# Reading an antibody interface, one side chain at a time

A glutamate sits on a loop just past the end of a strand in the molybdopterin synthase sulfur carrier subunit from Pseudomonadota. It marks the site approached by the antibody Fv variants compared here. Every structure and every verdict on binding below was computed, not measured.

Target sequence: MLRVLFFGRIREELGCAHLSLEHDESTADLERLQQELVAANSEKWAQVLSADNIIRAVNQQVAQGNVALCDGDEVAFFPPVTGG

Starting Fv: VH: QVQLQESGPGLVKPSQTLSLTCSFSGFSFTSMGIEVGWIRQPSGKGLEWLAYIYSRGGTNYNPSLKSRLTISKDTSKNQVSLKITSVTAADTAVYFCARALSNAADYWGQGTLVTVSS VL: DIQMTQSTSSLSASVGDRVTITCRASQRLDGDVAWYQQKPGKAVKLLIYYTSWLQSGVPSRFSGSGSGTDYTLTISSLQQEDFATYFCQQNENDIWTFGQGTKLEIK

Predicted starting complex, target first:
């Protein structure tokens, strides 16, 4: 299982603070995980999670680019620092 | 149209195993984040969550009942099943099948009554 | 582990009344609270999720609010079809618990 956390206005825009998802080949990295989250949910999730400046962390470490995920990992999505 | 239908034995004797089946339609149980599971309600009482199963077979059980519960799925039949071992009169309830999405049960079956009696 | 308490088990009201049903969690939640409507012989219906988000197809007279330990369901102008039992629910640690229910009866 993967634990997925949403913070700040991401949480409020999605109407969700956390989810548990299964870990397999379809969630084997951050990009695949985001595709599964969008596929399981509404168009709003695609809009919110595809923003270029969303901060992503795996096990409390900010991810740079696509990062592999292991079973039991915690993935967090944080809002951008400034909206512009 | 999302629909869920419970099927159960109606009457079960104490100490036996209660087996329930949920048949569902109107959604694909292949997407991540969708759960199907069971909630029960004893007569005149509140709702008690029992278990959920994820599309890839991961399970989540109510900790207070975990040792007696087994949830399983048959994806080819669009079915989810629950077994409750060693039943007593305390297990007499209406049993609901429900789908969960985004941490809420957004569709429920109409429930099936199971009575545990000699 | 987390208990949800609906302190009022039964509430009497008239058509047109504003009704508020409360639910208290035994510890702070981060907003994943849902509200359900149950009528005899009918499937349970989701009304509100994530504290205040209205489920599709639910009339706008239903609303939810709350934070921390205190959560409410409000019906702004009660209709005949709203007489039912209402449950709150949380799943903070993937363990689902429901409030005991509040039965809304015709006065």
């Amino acid at each position: 299982m993967l634990r997925v956390l949403f913070f700040g206005r991401i949480r409020e825009e999605l109407g969700c603070a956390h989810l548990s998802l299964e870990h397999d080949e379809s969630t084997a990295d951050l990009e695949r995980l985001q595709q599964e989250l969008v596929a399981a949910n509404s168009e709003k999730w695609a809009q919110v999670l595809s923003a270029d400046n969303i901060i992503r962390a795996v096990n409390q470490q900010v991810a740079q680019g696509n990062v592999a995920l292991c079973d039991g990992d915690e993935v967090a999505f944080f809002p951008p620092v400034t909206g512009g | 149209q999302v629909q869920l239908q419970e099927s159960g034995p109606g009457l079960v004797k104490p100490s036996q195993t209660l087996s329930l089946t949920c048949s569902f339609s109107g959604f694909s149980f292949t997407s991540m984040g969708i759960e199907v599971g069971w909630i029960r309600q004893p007569s005149g009482k509140g709702l008690e969550w029992l278990a959920y199963i994820y599309s890839r077979g991961g399970t989540n059980y109510n900790p207070s009942l975990k040792s007696r519960l087994t949830i399983s799925k048959d994806t080819s039949k669009n079915q989810v099943s629950l077994k409750i071992t060693s039943v007593t009169a305390a297990d007499t309830a209406v049993y609901f099948c429900a789908r969960a999405l985004s941490n809420a049960a957004d569709y429920w079956g109409q429930g099936t009554l199971v009575t545990v009696s000699s | 582990d987390i208990q949800m308490t609906q302190s009022t088990s039964s509430l009497s009201a008239s058509v047109g009344d504003r009704v508020t049903i409360t639910c208290r969690a035994s510890q702070r939640l981060d907003g994943d609270v849902a509200w359900y409507q149950q009528k005899p012989g009918k499937a349970v219906k989701l009304l509100i999720y994530y504290t205040s988000w209205l489920q599709s197809g639910v009339p706008s007279r239903f609303s939810g609010s709350g934070s921390g330990t205190d959560y409410t369901l409000t019906i702004s102008s009660l209709q005949q079809e709203d007489f039912a039992t209402y449950f709150c629910q949380q799943n903070e640690n993937d363990i689902w618990t429901f409030g005991q229910g509040t039965k809304l009866e015709i006065k």

Binder residues carry HC or LC for the heavy or light chain, and all others belong to the target. Numbering runs sequentially along each chain.

In the starting model, the backbone of CDR-H2 hydrogen-bonded to that glutamate, E22. CDR-H3 met the preceding strand at H18, while the light chain covered R11 through A17 and reached R3 and S20. Each design was built on the best design so far and compared with it.

## 1. HC G58S

In the HC G58S variant, predicted recognition of the target was better. The glycine, in CDR-H2, had offered E22 only a backbone hydrogen bond. Serine kept that bond, settled against the glutamate and hydrogen-bonded to it through its hydroxyl as well. Having a side chain there to meet E22 probably accounted for the gain, and the substitution was carried forward.

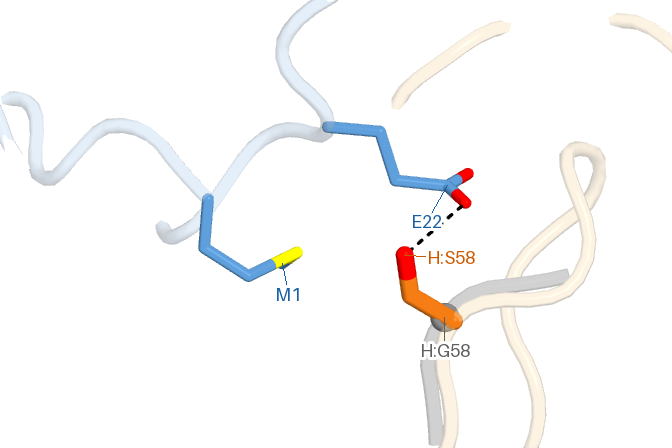
HC G58S beside target M1 and E22, with the old side chain in gray, the new one in orange and target residues in blue. The close-ups each come from a single predicted structure, whose polar contacts are dashed; the discussion ignores those that don't recur across predictions.

## 2. HC S55Y

For HC S55Y, the prediction was greatly weakened binding. Tyrosine preserved this CDR-H2 position's backbone hydrogen bond to E22 but added nothing, and HC M32 lost touch with the same glutamate. The ring may have crowded the loop, though such modest contact changes did not fully explain so large a drop. Serine stayed.

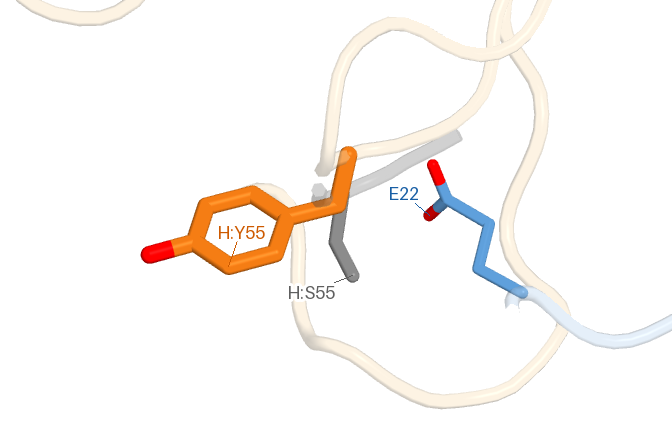
HC S55Y next to target E22.

## 3. HC S102N and HC A105V

With HC S102N and HC A105V, the binder was predicted to outperform the best design so far. Both sit in CDR-H3. The serine had only grazed L19 and N41, whereas the longer asparagine hydrogen-bonded to N41, a natural pairing of amides. Neither alanine nor valine at HC 105 made lasting contact with the target. The new bond was a plausible cause, but neither substitution was tested alone. Both were kept.

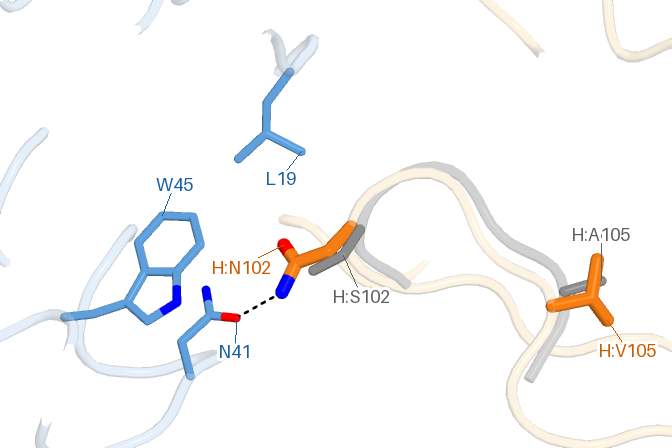
HC S102N and HC A105V with target L19, N41 and W45.

## 4. HC S55H and LC W53Q

In the variant combining HC S55H and LC W53Q, modelled recognition was poorer. Histidine lost the serine's backbone hydrogen bond and scarcely reached E22. In CDR-L2, the tryptophan had lain across E13, L14 and G15 at the end of a helix, while glutamine merely brushed E12 and G15. Either the missing bond or the loss of a broad aromatic face could have been responsible, and the pair was dropped.

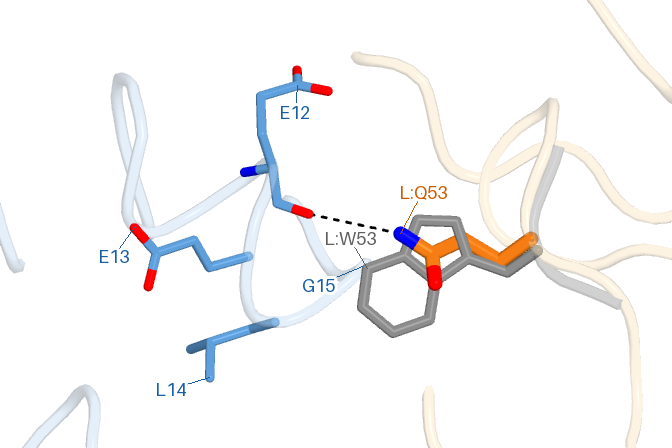
LC W53Q against target E12, E13, L14 and G15.

## 5. HC M32I

For HC M32I, predicted binding was essentially unchanged. The CDR-H1 methionine had rested on E22, T27 and E36. Isoleucine traded E22 for L21, and HC Y54 gained a hydrogen bond to the backbone of S20. The spot seemed to accept either medium-sized hydrophobic side chain, and methionine remained.

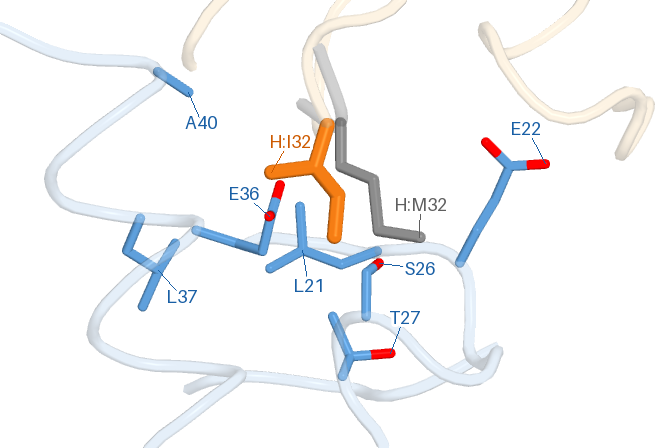
HC M32I among target residues including L21, E22, T27 and E36.

## 6. LC D32F and LC D94T

Carrying LC D32F and LC D94T, the binder was predicted to fall far short of the best design so far. LC D32 in CDR-L1 had sat against A17 and hydrogen-bonded to its backbone. LC D94 in CDR-L3 had formed a salt bridge with R3 and a hydrogen bond with S20. Phenylalanine cannot supply that kind of hydrogen bond, and threonine has no charge, so either might have hurt. The variant could not be placed reliably on the target, leaving its contacts unknown. Both aspartates stayed.

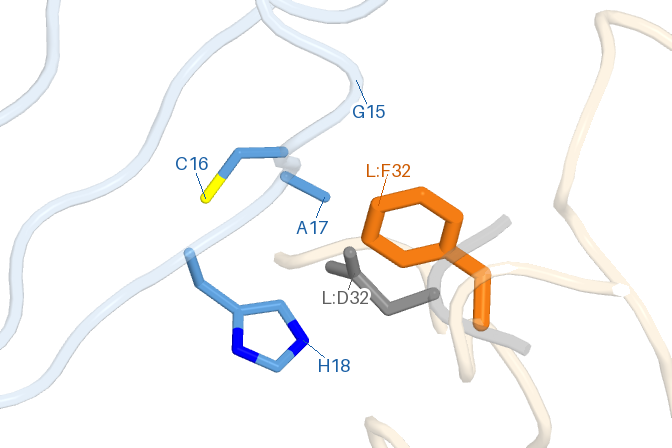
LC D32F near target G15, C16, A17 and H18.

## 7. HC G57R and HC L101M

With HC G57R and HC L101M together, computed recognition was far poorer. The CDR-H2 glycine had made a backbone hydrogen bond to E22, while the CDR-H3 leucine had only skimmed A40. No trustworthy arrangement of the new complex emerged. Glycine allows backbone shapes that arginine resists, so distortion of CDR-H2 was one possibility, but the methionine's share could not be separated out. Neither was kept.

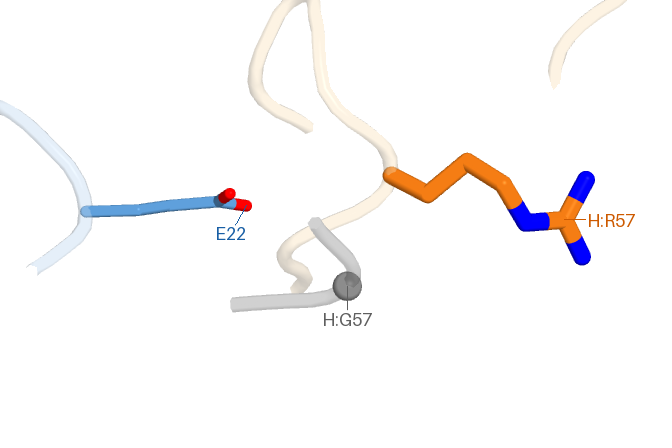
HC G57R beside target E22.

## 8. LC D32L

LC D32L weakened predicted binding relative to the best design so far. Leucine leaned on H18 but gave up the aspartate's hold on A17, including the hydrogen bond to its backbone. The effects spread: LC D94 lost its salt bridge with R3, LC D30 its packing against R11, and LC Y50 its packing against E12. New contacts from LC Y50 to A17 and LC E92 to H18 apparently did not compensate. Exposed backbone here seemed to prefer a polar partner, and aspartate was retained.

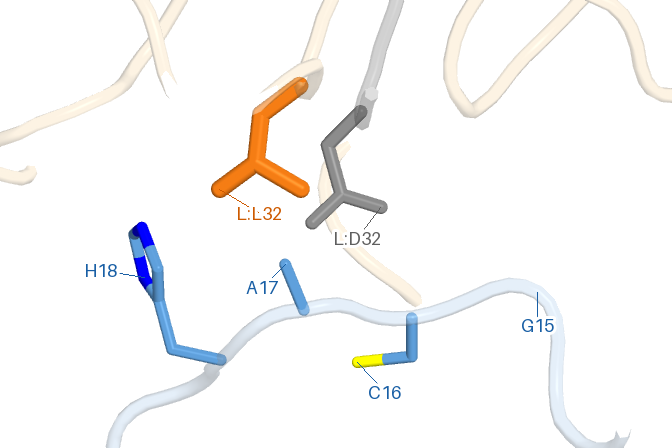
LC D32L alongside target G15, C16, A17 and H18.

## 9. HC S58H

With HC S58H, the binder was predicted to perform much like the best design so far. Histidine kept the backbone hydrogen bond and the packing with E22, lost the serine's side-chain bond, and reached M1. Elsewhere, LC D30 lost its salt bridge with R11. The hydroxyl therefore looked replaceable, perhaps because the ring offered extra surface instead. Serine remained.

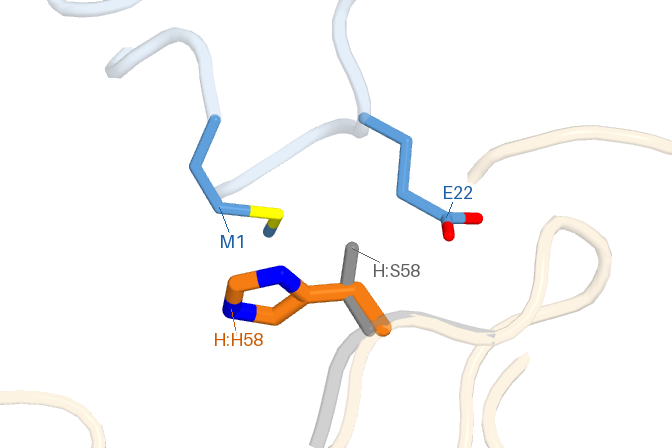
HC S58H with target M1 and E22.

## 10. HC L101V

In the HC L101V variant, predicted recognition was intact. Leucine had made only glancing contact with A40, and the shorter valine had no consistent partner on the target. There was probably little to lose at this CDR-H3 position. With no gain either, leucine stayed.

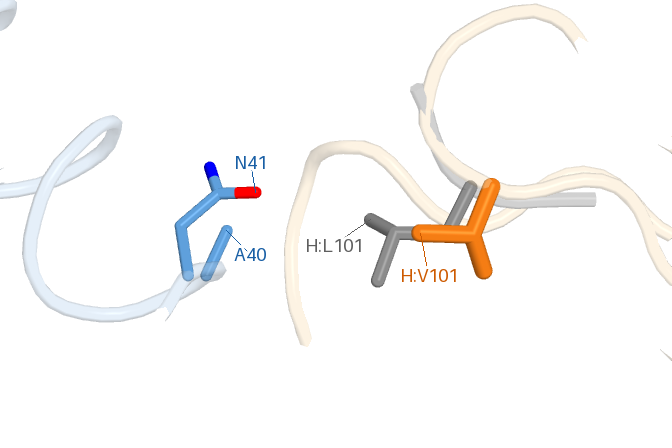
HC L101V near target A40 and N41.

## 11. HC G33I

For HC G33I, the prediction was improved binding. The CDR-H1 glycine had hardly reached L21, but isoleucine nestled against L19 on the strand and A40 on a helix. HC R56 recovered a hydrogen bond to S26 seen in the starting model, while HC N102 lost its bond to N41. Covering nonpolar target surface with a nonpolar side chain was the likely benefit, and the substitution was carried forward.

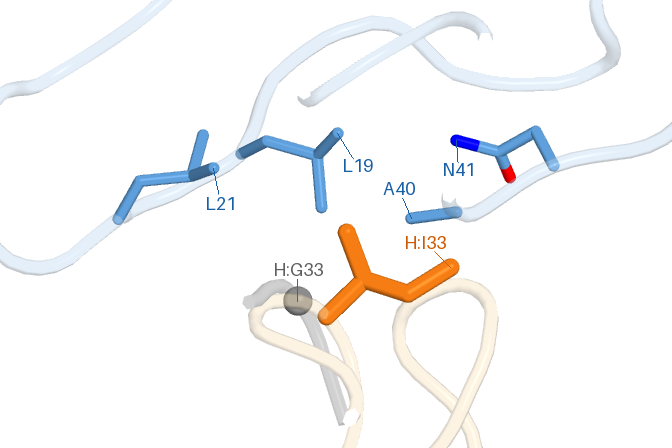
HC G33I among target L19, L21, A40 and N41.

## 12. HC Y54M

With HC Y54M, the binder was predicted to underperform the best design so far by a wide margin. The CDR-H2 tyrosine had spanned M1, S20 and E22, and methionine let go of S20. HC R56 also lost its bond to S26 and LC D30 its packing against R11, although HC N102 regained its bond to N41. A flat, rigid ring may have braced this region better than a flexible chain could. Tyrosine was retained.

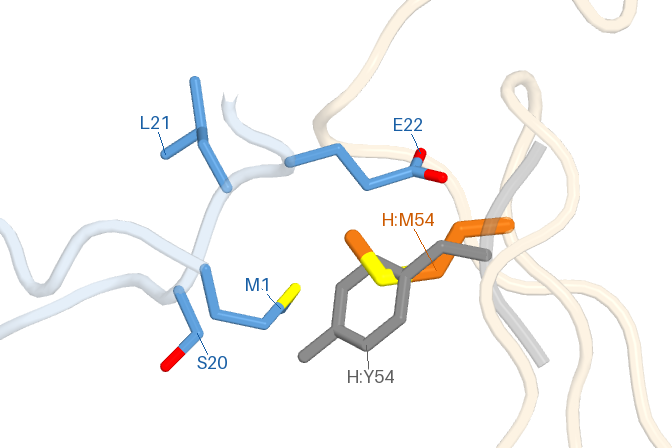
HC Y54M against target M1, S20, L21 and E22.

## 13. HC R56S

In the HC R56S variant, modelled recognition was far poorer. Serine still touched and hydrogen-bonded to E22, but the arginine's salt bridge with D24 and hydrogen bond to S26 were gone. HC G57 and HC S58 also lost their backbone bonds to E22, and HC Y54 slipped off S20. The long, positive side chain appeared both to complement this acidic loop and to hold CDR-H2 in position. Arginine stayed.

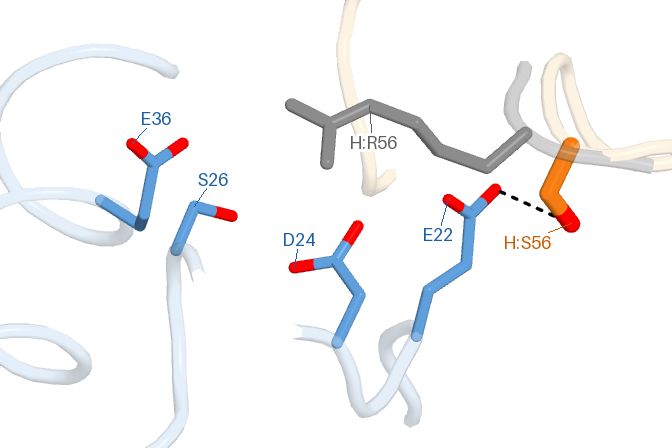
HC R56S with target E22, D24, S26 and E36.

## 14. HC M32Y and LC D32W

Pairing HC M32Y with LC D32W sharply weakened predicted binding. The methionine had by now been resting among L21, E22, T27 and E36, and the aspartate had been touching and hydrogen-bonding to both A17 and H18. The variant's position on the target was too uncertain to read contacts from. Either large ring might have overfilled its space, and tryptophan also removed the carboxylate. Both substitutions were discarded.

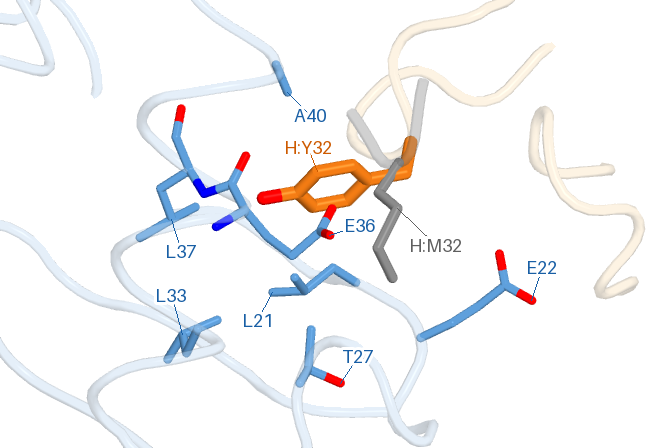
HC M32Y among target residues including L21, E22, T27 and E36.

## 15. LC D30Y

With LC D30Y, the binder was predicted to perform about as well as the best design so far. The CDR-L1 aspartate had formed a salt bridge with R11. Tyrosine gave that up but stayed against the arginine and extended to A17, while HC R56 lost its bond to S26. Broader packing may have offset the lost charge pair. Aspartate remained.

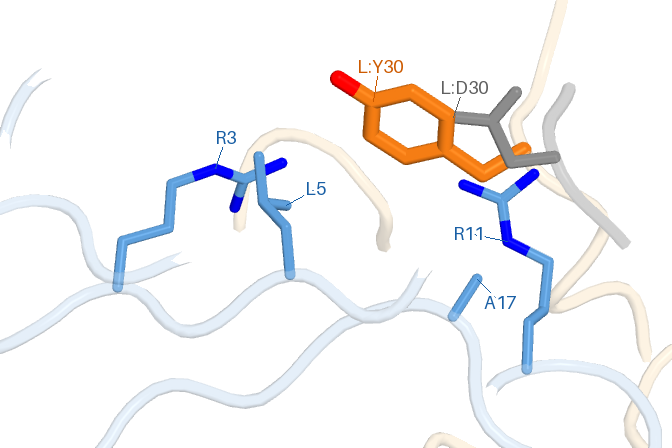
LC D30Y near target R3, L5, R11 and A17.

## The best design overall

Design 11 finished on top, carrying HC G33I, G58S, S102N and A105V with an unchanged light chain. It was predicted to bind far better than the starting Fv, and its interface was modelled with confidence.

Final Fv: VH: QVQLQESGPGLVKPSQTLSLTCSFSGFSFTSMIIEVGWIRQPSGKGLEWLAYIYSRGSTNYNPSLKSRLTISKDTSKNQVSLKITSVTAADTAVYFCARALNNAVDYWGQGTLVTVSS VL: DIQMTQSTSSLSASVGDRVTITCRASQRLDGDVAWYQQKPGKAVKLLIYYTSWLQSGVPSRFSGSGSGTDYTLTISSLQQEDFATYFCQQNENDIWTFGQGTKLEIK

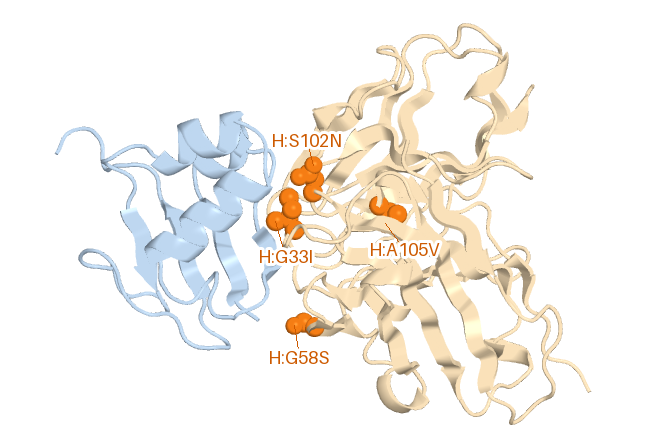
The whole final complex, with the target in pale blue, the binder in pale orange and side chains that differ from the start as orange spheres.

## What this target wants from a binder

The predictions favored a CDR-H2 fitted closely around E22. That meant an aromatic ring at HC 54, a small serine at HC 55, an arginine at HC 56 reaching D24 and S26, and a side chain at HC 58, where serine and histidine did similarly well. Glycine looked the safer choice at HC 57, though it was only changed as part of a pair.

In CDR-H1, they favored medium-sized hydrophobic residues: methionine or isoleucine at HC 32, and isoleucine at HC 33 to cover L19 and A40. In CDR-H3, HC N102 and HC V105 were favored jointly.

On the light chain, the clearest preference was for aspartate at LC 32, facing the backbone of A17 and H18. LC W53 against the helix end and LC D94 against R3 also looked worth keeping, on the weaker evidence of paired substitutions. HC 101 tolerated valine, and LC 30 tolerated tyrosine.

The predictions argued against bulky rings at HC 55, hydrophobic replacements at LC 32, and giving up either the ring at HC 54 or the long, charged side chain at HC 56.